Client: Which surface does my binder cover? The target is a bacterial PTS EIIA type-4 domain-containing protein.

Target sequence: MTGIILLTYGRIGYELLEAAGHIMNQSVEQIKVINVYDDPDTANILPGQIEKAIEQLISAGQCLILTDLRGCTHFNIARQFVEPPRVSLVSGLNLPMLLRVLHHRDENLVTLSHFAEEGGVMGISITSDAPTTEGRFL

Starting minibinder, 73 residues: SEEERRELEREVEELEEEVEEMRRRKEEGGMGEEDEAESNALDDRVQDLQWRAFQAGERELEDRADALVRALN

Predicted starting complex, target first:
Amino acid sequence: MTGIILLTYGRIGYELLEAAGHIMNQSVEQIKVINVYDDPDTANILPGQIEKAIEQLISAGQCLILTDLRGCTHFNIARQFVEPPRVSLVSGLNLPMLLRVLHHRDENLVTLSHFAEEGGVMGISITSDAPTTEGRFL
Amino acid sequence: SEEERRELEREVEELEEEVEEMRRRKEEGGMGEEDEAESNALDDRVQDLQWRAFQAGERELEDRADALVRALN
Repeated sequence: MTGIILLTYGRIGYELLEAAGHIMNQSVEQIKVINVYDDPDTANILPGQIEKAIEQLISAGQCLILTDLRGCTHFNIARQFVEPPRVSLVSGLNLPMLLRVLHHRDENLVTLSHFAEEGGVMGISITSDAPTTEGRFL
Repeated sequence: SEEERRELEREVEELEEEVEEMRRRKEEGGMGEEDEAESNALDDRVQDLQWRAFQAGERELEDRADALVRALN
């Protein structure tokens, strides 16, 4: 079972994990949440937090990091820990992504990373107005 | 509840003491493999407490636990 790290601005990861647990009616195991609060010490503290979280999940053999915003400071820091095939990083975390990952946790890391991406993207959709009604002329 | 908050607060206070001791040991000069494993186990306990404080809606205790996580790293 792949270890999961939720790396987000503030408490976004906690809120997502709480919602996912309710939806799946499951306890959360082998998941670490790192709450990033923008402050001067982030760059100094976060690498140690990520390293420790990976070590705490080492019994899982593989680790998937899910983060919210590609290109932000904590994304760039987490990127330094990417180490195929043991550690992978997926950005754009949303609830559909997390649910897809939790449902497929027994997959290998490459397959699971693709499920994360697919879940996140497929969870984004425009809901159209009511169906258009067009008459036929005979 | 008040009882749940009191239990959580007691755990926070206990962990605050343990984290301060661990931080002091780190400052006294390097850490061996046993000390590192002990620090990781303590970090895991603090993170669990932070999660439980969040679930209980105890924002003050959650913030205190966050400070402990930061102190360990």

Consultant: Its second and third helices cover the target's helical residues Tyr14, Leu17, Glu18, Lys52 and Gln56, plus neighbouring strands and loops. All structures and outcomes here are predictions, with no measured affinities behind them.

Client: Each trial changes the best design so far, the incumbent. Do W51F and L72Y reduce affinity?

Consultant: Yes, predicted affinity falls. In binder helix 2, Trp51 lies against target Tyr14, Leu17 and Glu18; the smaller phenylalanine loses Glu18, possibly explaining the drop. Binder residue 72 keeps its backbone hydrogen bond to target Lys52.

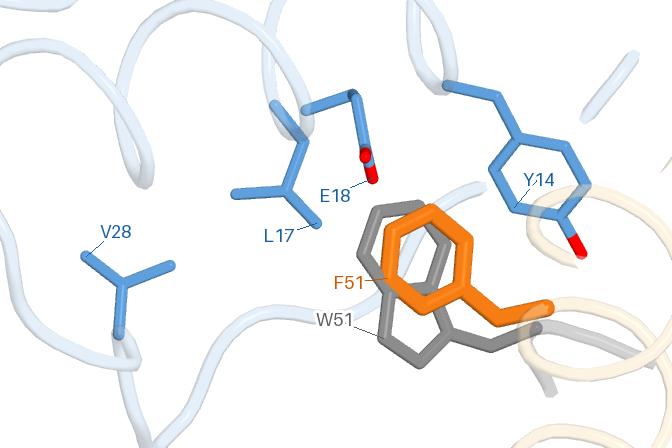
W51F beside target Tyr14, Leu17 and Glu18, with the old side chain gray, the new orange and target residues blue. Each close-up shows one of several predicted models, with close polar atoms joined by dashes; some don't hold up in repeat predictions, and the text doesn't count them.

Client: Do N40A, Q50M and F54L hurt or help?

Consultant: They hurt predicted binding badly, leaving no reliable placement. Originally, binder Asn40 hydrogen-bonds to target Glu55 and Gln56, binder Gln50 to target Tyr14, and binder Phe54 rests against target Arg11, Tyr14 and Glu15. Any of these could matter.

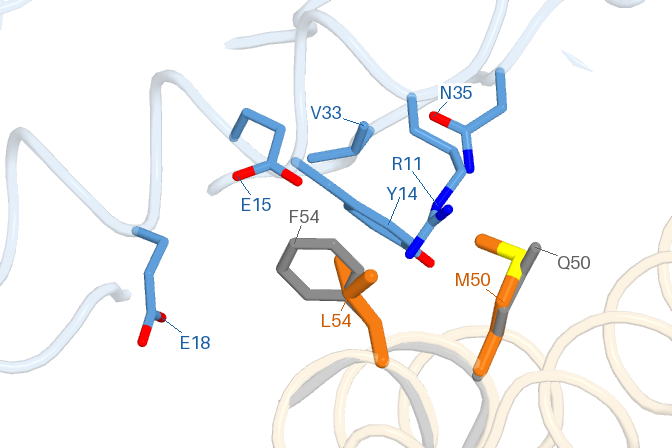
F54L and Q50M, overlaid on the incumbent's pose, near target Arg11, Tyr14 and Glu15.

Client: Is the D43N, L72S variant a stronger binder than the incumbent?

Consultant: No, it is predicted weaker. Both positions keep their contacts with target Lys52, and 43 with target Gln56. Binder Arg70 leaves target Ile45, but the cause is unclear.

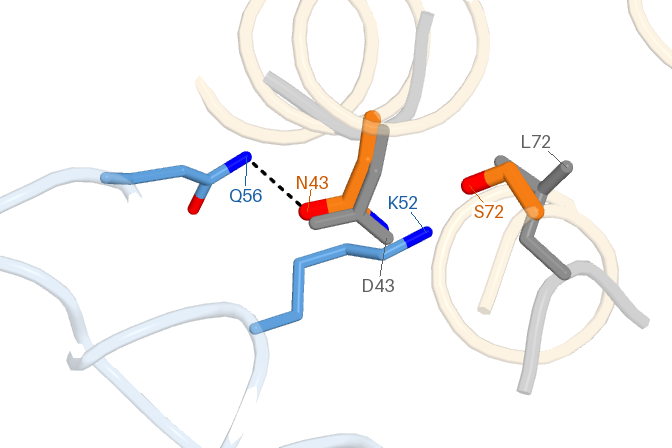
D43N and L72S with target Lys52 and Gln56.

Client: Do Q50M, F54I and E62Q improve or worsen binding?

Consultant: They worsen it greatly in the model, and docking becomes uncertain. The substitutions remove the binder's Phe54 ring and neutralize Glu62, its helix 3 salt-bridge partner for target Arg11. All three sites originally touch target Tyr14.

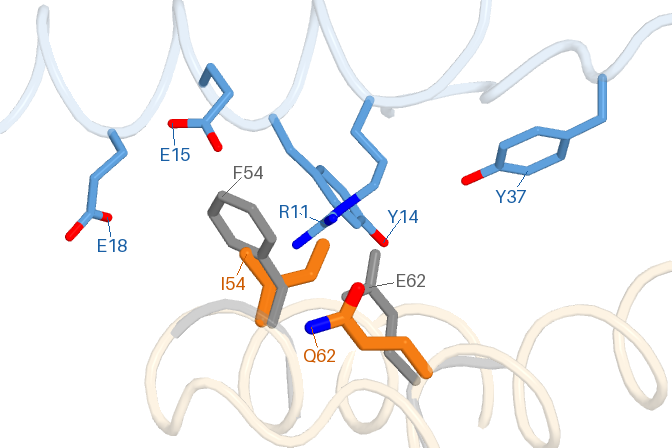
F54I and E62Q, overlaid on the incumbent's pose, near target Arg11 and Tyr14.

Client: Do N40H and L72M strengthen binding?

Consultant: No, predicted binding weakens. Binder His40 keeps asparagine's contacts with target Lys52, Glu55 and Gln56, and Met72 keeps the backbone bond, so the contacts offer no explanation.

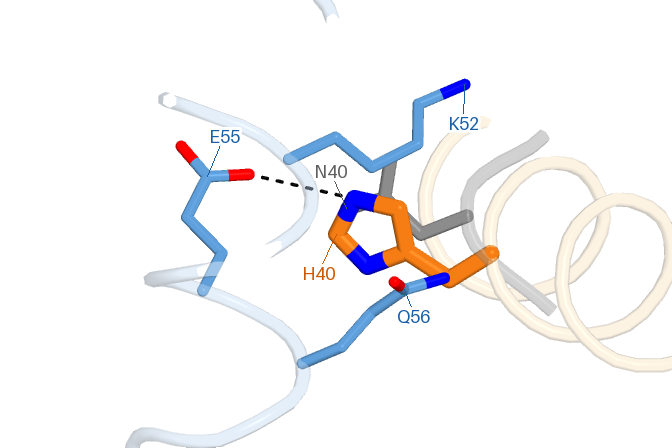
N40H with target Lys52, Glu55 and Gln56.

Client: Is the R59M, E62Q, L72F variant predicted to bind weaker or stronger?

Consultant: It is predicted to be much weaker, with no dependable pose. R59M removes a positive charge beside target Arg11, which might relieve repulsion, but E62Q removes the acid that pairs with that arginine.

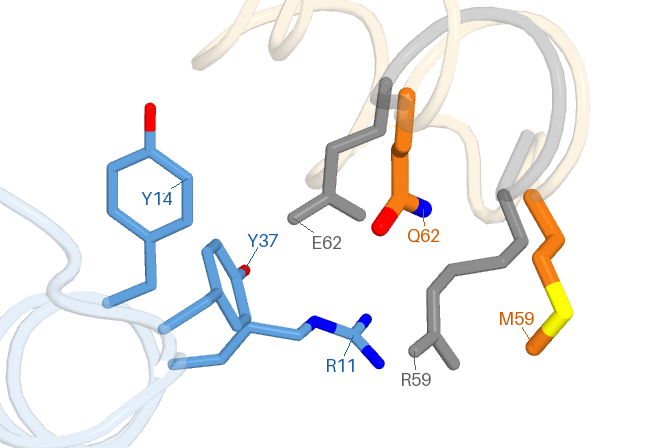
E62Q and R59M, overlaid on the incumbent's pose, near target Arg11 and Tyr14.

Client: Do D43N and E62M reduce affinity?

Consultant: Yes, sharply, by prediction, and the placement is unresolved. An earlier variant with D43N still docked, so I suspect binder Met62, which cannot form a salt bridge with target Arg11.

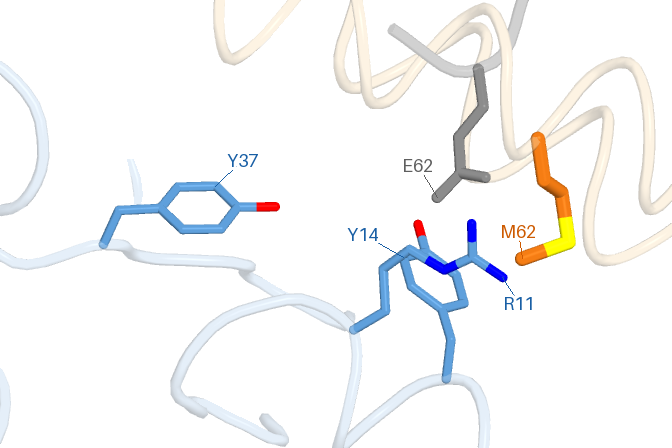
E62M near target Arg11, Tyr14 and Tyr37.

Client: Do D43W, D44E and W51R hurt or help?

Consultant: They hurt considerably in the prediction. Binder Trp43 gains packing but loses the hydrogen bond to target Gln56, and Glu44 loses aspartate's salt bridge to target Lys32. Binder Arg51 keeps target Tyr14 and reaches Val28's backbone, but abandons Leu17 and Glu18.

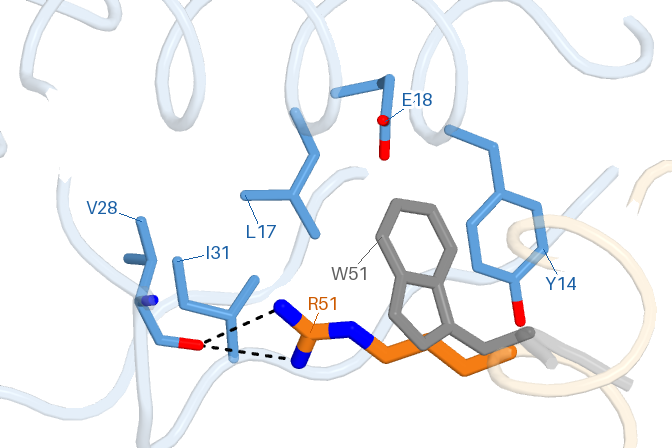
W51R with target Tyr14, Leu17, Glu18 and Val28.

Client: Is the D43A, R59E, E62D variant stronger than the incumbent?

Consultant: No, it is predicted far weaker, without a trustworthy pose. Two acids near target Arg11 sound attractive, but binder Asp62 may be too short for the bridge. Binder Ala43 also cannot bond to target Gln56 through its side chain.

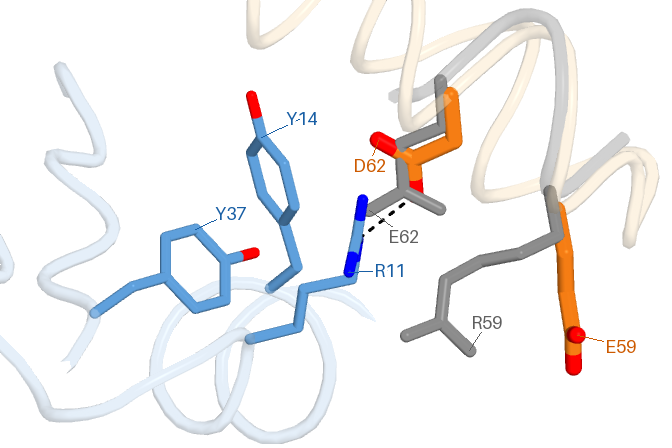
E62D and R59E near target Arg11 and Tyr14.

Client: Do E36K and D66Q improve or worsen binding?

Consultant: They improve predicted binding, and this variant becomes the incumbent. Binder Glu36 sat near target Glu55, like charges together; lysine removes that pairing without making a lasting contact. In helix 3, Asp66 only grazed target Tyr37, whereas the longer, neutral glutamine lies against it. Either could be responsible. Binder Asp43 and Asn73 gain bonds to target Lys52, although hydrogen bonds to target Glu55 and Gln56 disappear.

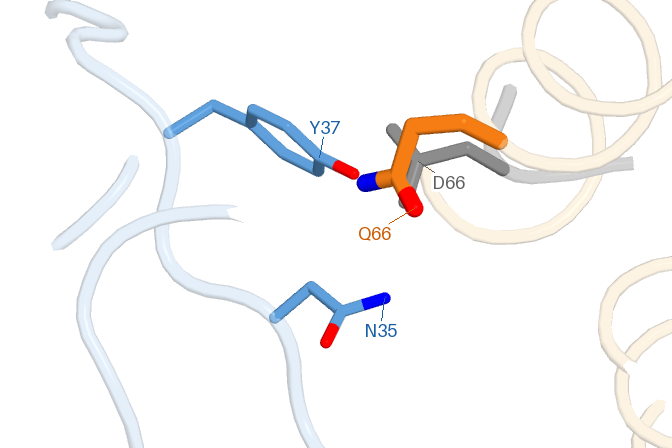
D66Q with target Asn35 and Tyr37.

Client: Do D43S, F54M and Q66Y strengthen binding?

Consultant: No, modelled binding gets much weaker, with no clear docking. Binder Ser43 lacks the charge for target Lys52, Met54 lacks the ring that covered target Tyr14, and Tyr66 adds bulk near target Tyr37.

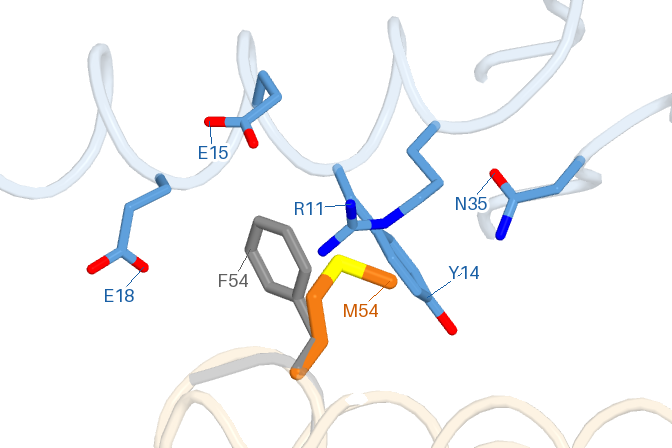
F54M, overlaid on the incumbent's pose, near target Arg11, Tyr14 and Glu15.

Client: Would the Q47E, Q50V variant be expected to bind weaker or stronger?

Consultant: Far weaker, the prediction suggests. Binder residue 47 goes from glancing contacts to a salt bridge with target Lys32, while binder Val50 touches target Tyr14 without glutamine's hydrogen bond. A new salt bridge guarantees nothing.

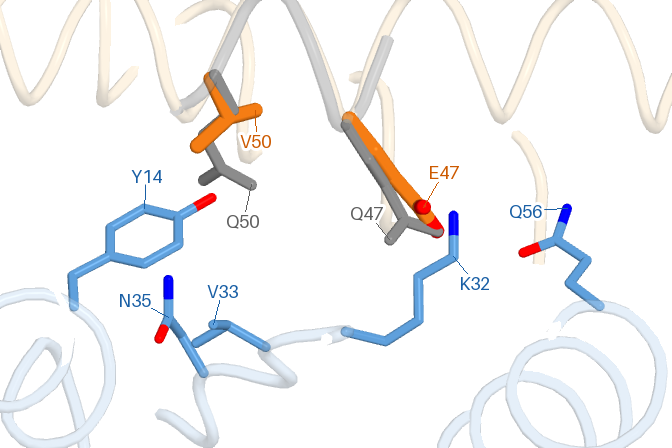
Q47E and Q50V with target Tyr14, Lys32 and Val33.

Client: Do S1G and G30E reduce affinity?

Consultant: No, predicted affinity is about unchanged, and the incumbent stays. Both sit in binder loops, with no persistent target contact before or after.

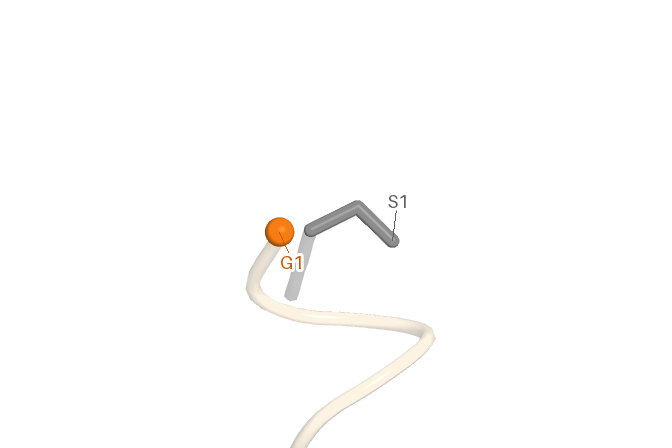
S1G, with no target residue near enough to draw.

Client: Do F54L and R70K hurt or help?

Consultant: They hurt predicted binding severely, leaving the pose in doubt. Lysine keeps the charge that binder Arg70 offers target Asp39, so I lean toward the lost Phe54 ring, though neither substitution is isolated.

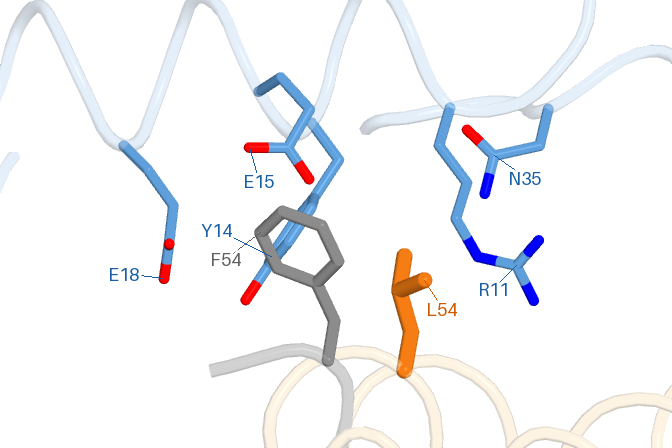
F54L near target Arg11, Tyr14, Glu15 and Glu18.

Client: Is the Q55R, Q66T variant stronger than the incumbent?

Consultant: No, it is computed to be weaker. Binder residue 55 trades a hydrogen bond with target Glu18 for a salt bridge, and Thr66 still touches target Tyr37. Those contacts leave the decline unexplained.

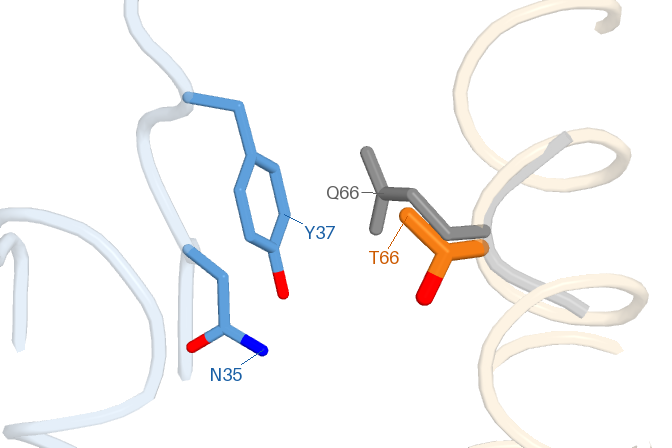
Q66T with target Asn35 and Tyr37.

Client: Do N40W and W51L improve or worsen binding?

Consultant: They worsen it in the model. Binder Trp40 adds packing against target Glu55, but Leu51 keeps only target Tyr14, losing Leu17 and Glu18. That patch seems to suit a broad ring.

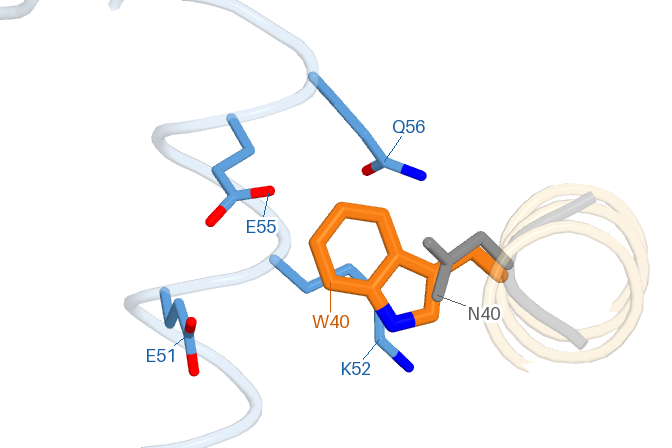
N40W with target Lys52, Glu55 and Gln56.

Client: Do K26M, S39N and L61V strengthen binding?

Consultant: Yes, predicted binding strengthens, making this the incumbent. In binder helix 2, Ser39 had no regular partner, while the longer asparagine hydrogen-bonds to target Lys52. Binder Asn40 and Asp43 also regain their hydrogen bonds around target Glu55 and Gln56. Positions 26 and 61 make no steady contact, though they could contribute indirectly.

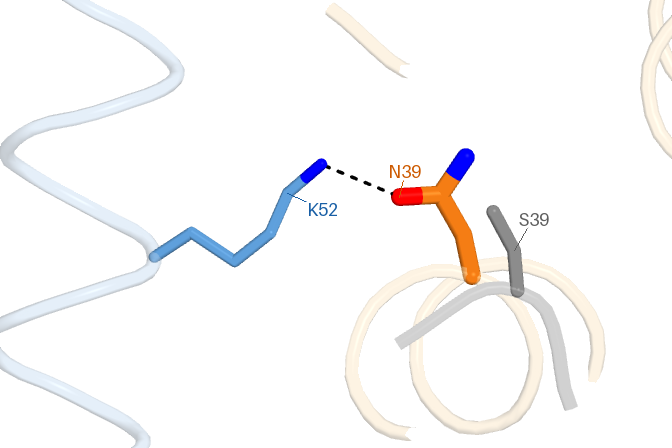
S39N with target Lys52.

Client: Is the E34A, Q50A, Q55K variant predicted to bind weaker or stronger?

Consultant: Probably neither; predicted binding is roughly equal, so the incumbent stands. Binder Ala50 and Lys55 lose the hydrogen bonds to target Tyr14 and Glu18, and position 34 remains without a partner. Binder Gln66 picks up a bond to Tyr14, perhaps compensating.

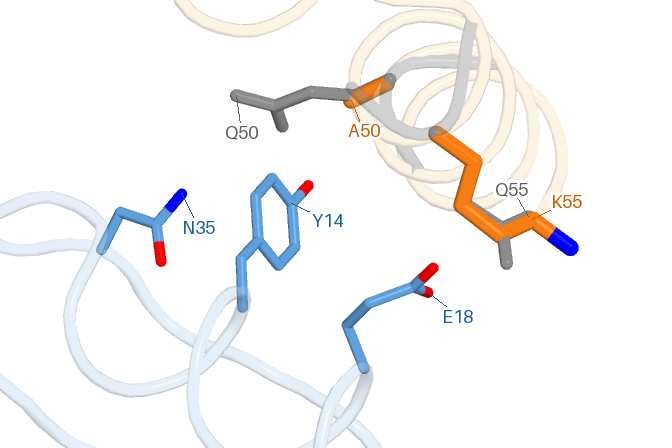
Q50A and Q55K with target Tyr14 and Glu18.

Client: Which design comes out best?

Consultant: The one carrying K26M, E36K, S39N, L61V and D66Q, predicted to bind far better than the start, with a confidently modelled interface.

Final sequence: SEEERRELEREVEELEEEVEEMRRRMEEGGMGEEDKAENNALDDRVQDLQWRAFQAGEREVEDRAQALVRALN

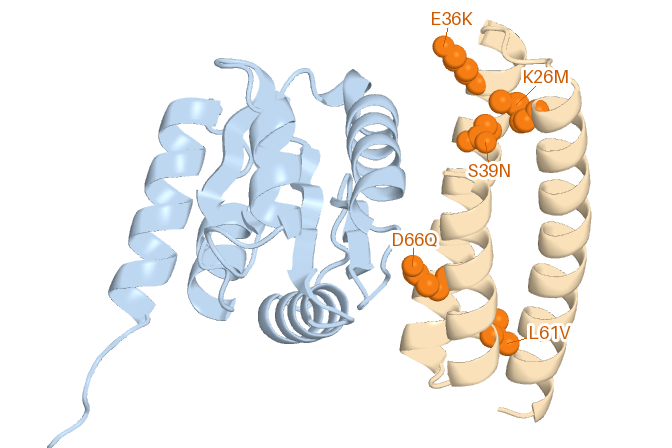
The final complex, target pale blue and binder pale orange, with side chains changed from the start as orange spheres.

Client: What does this target want from a binder?

Consultant: The predictions favor large aromatics at binder positions 51 and 54, tryptophan and phenylalanine, over the patch around target Tyr14, and glutamate at 62 for target Arg11. Every variant replacing one of those did worse, though always alongside other substitutions.

They also favor binder Asn39, Asn40 and Asp43 as polar partners around target Lys52, Glu55 and Gln56, with binder Asp44 facing target Lys32, Gln66 against target Tyr37, and Arg70 paired with target Asp39. The hydrogen bonds from binder Gln50 and Gln55 look more negotiable.

Avoid shrinking the aromatics, shortening or neutralizing Glu62, and probably an acid at binder position 36 beside target Glu55. Extra bulk or a new salt bridge need not repay contacts lost elsewhere.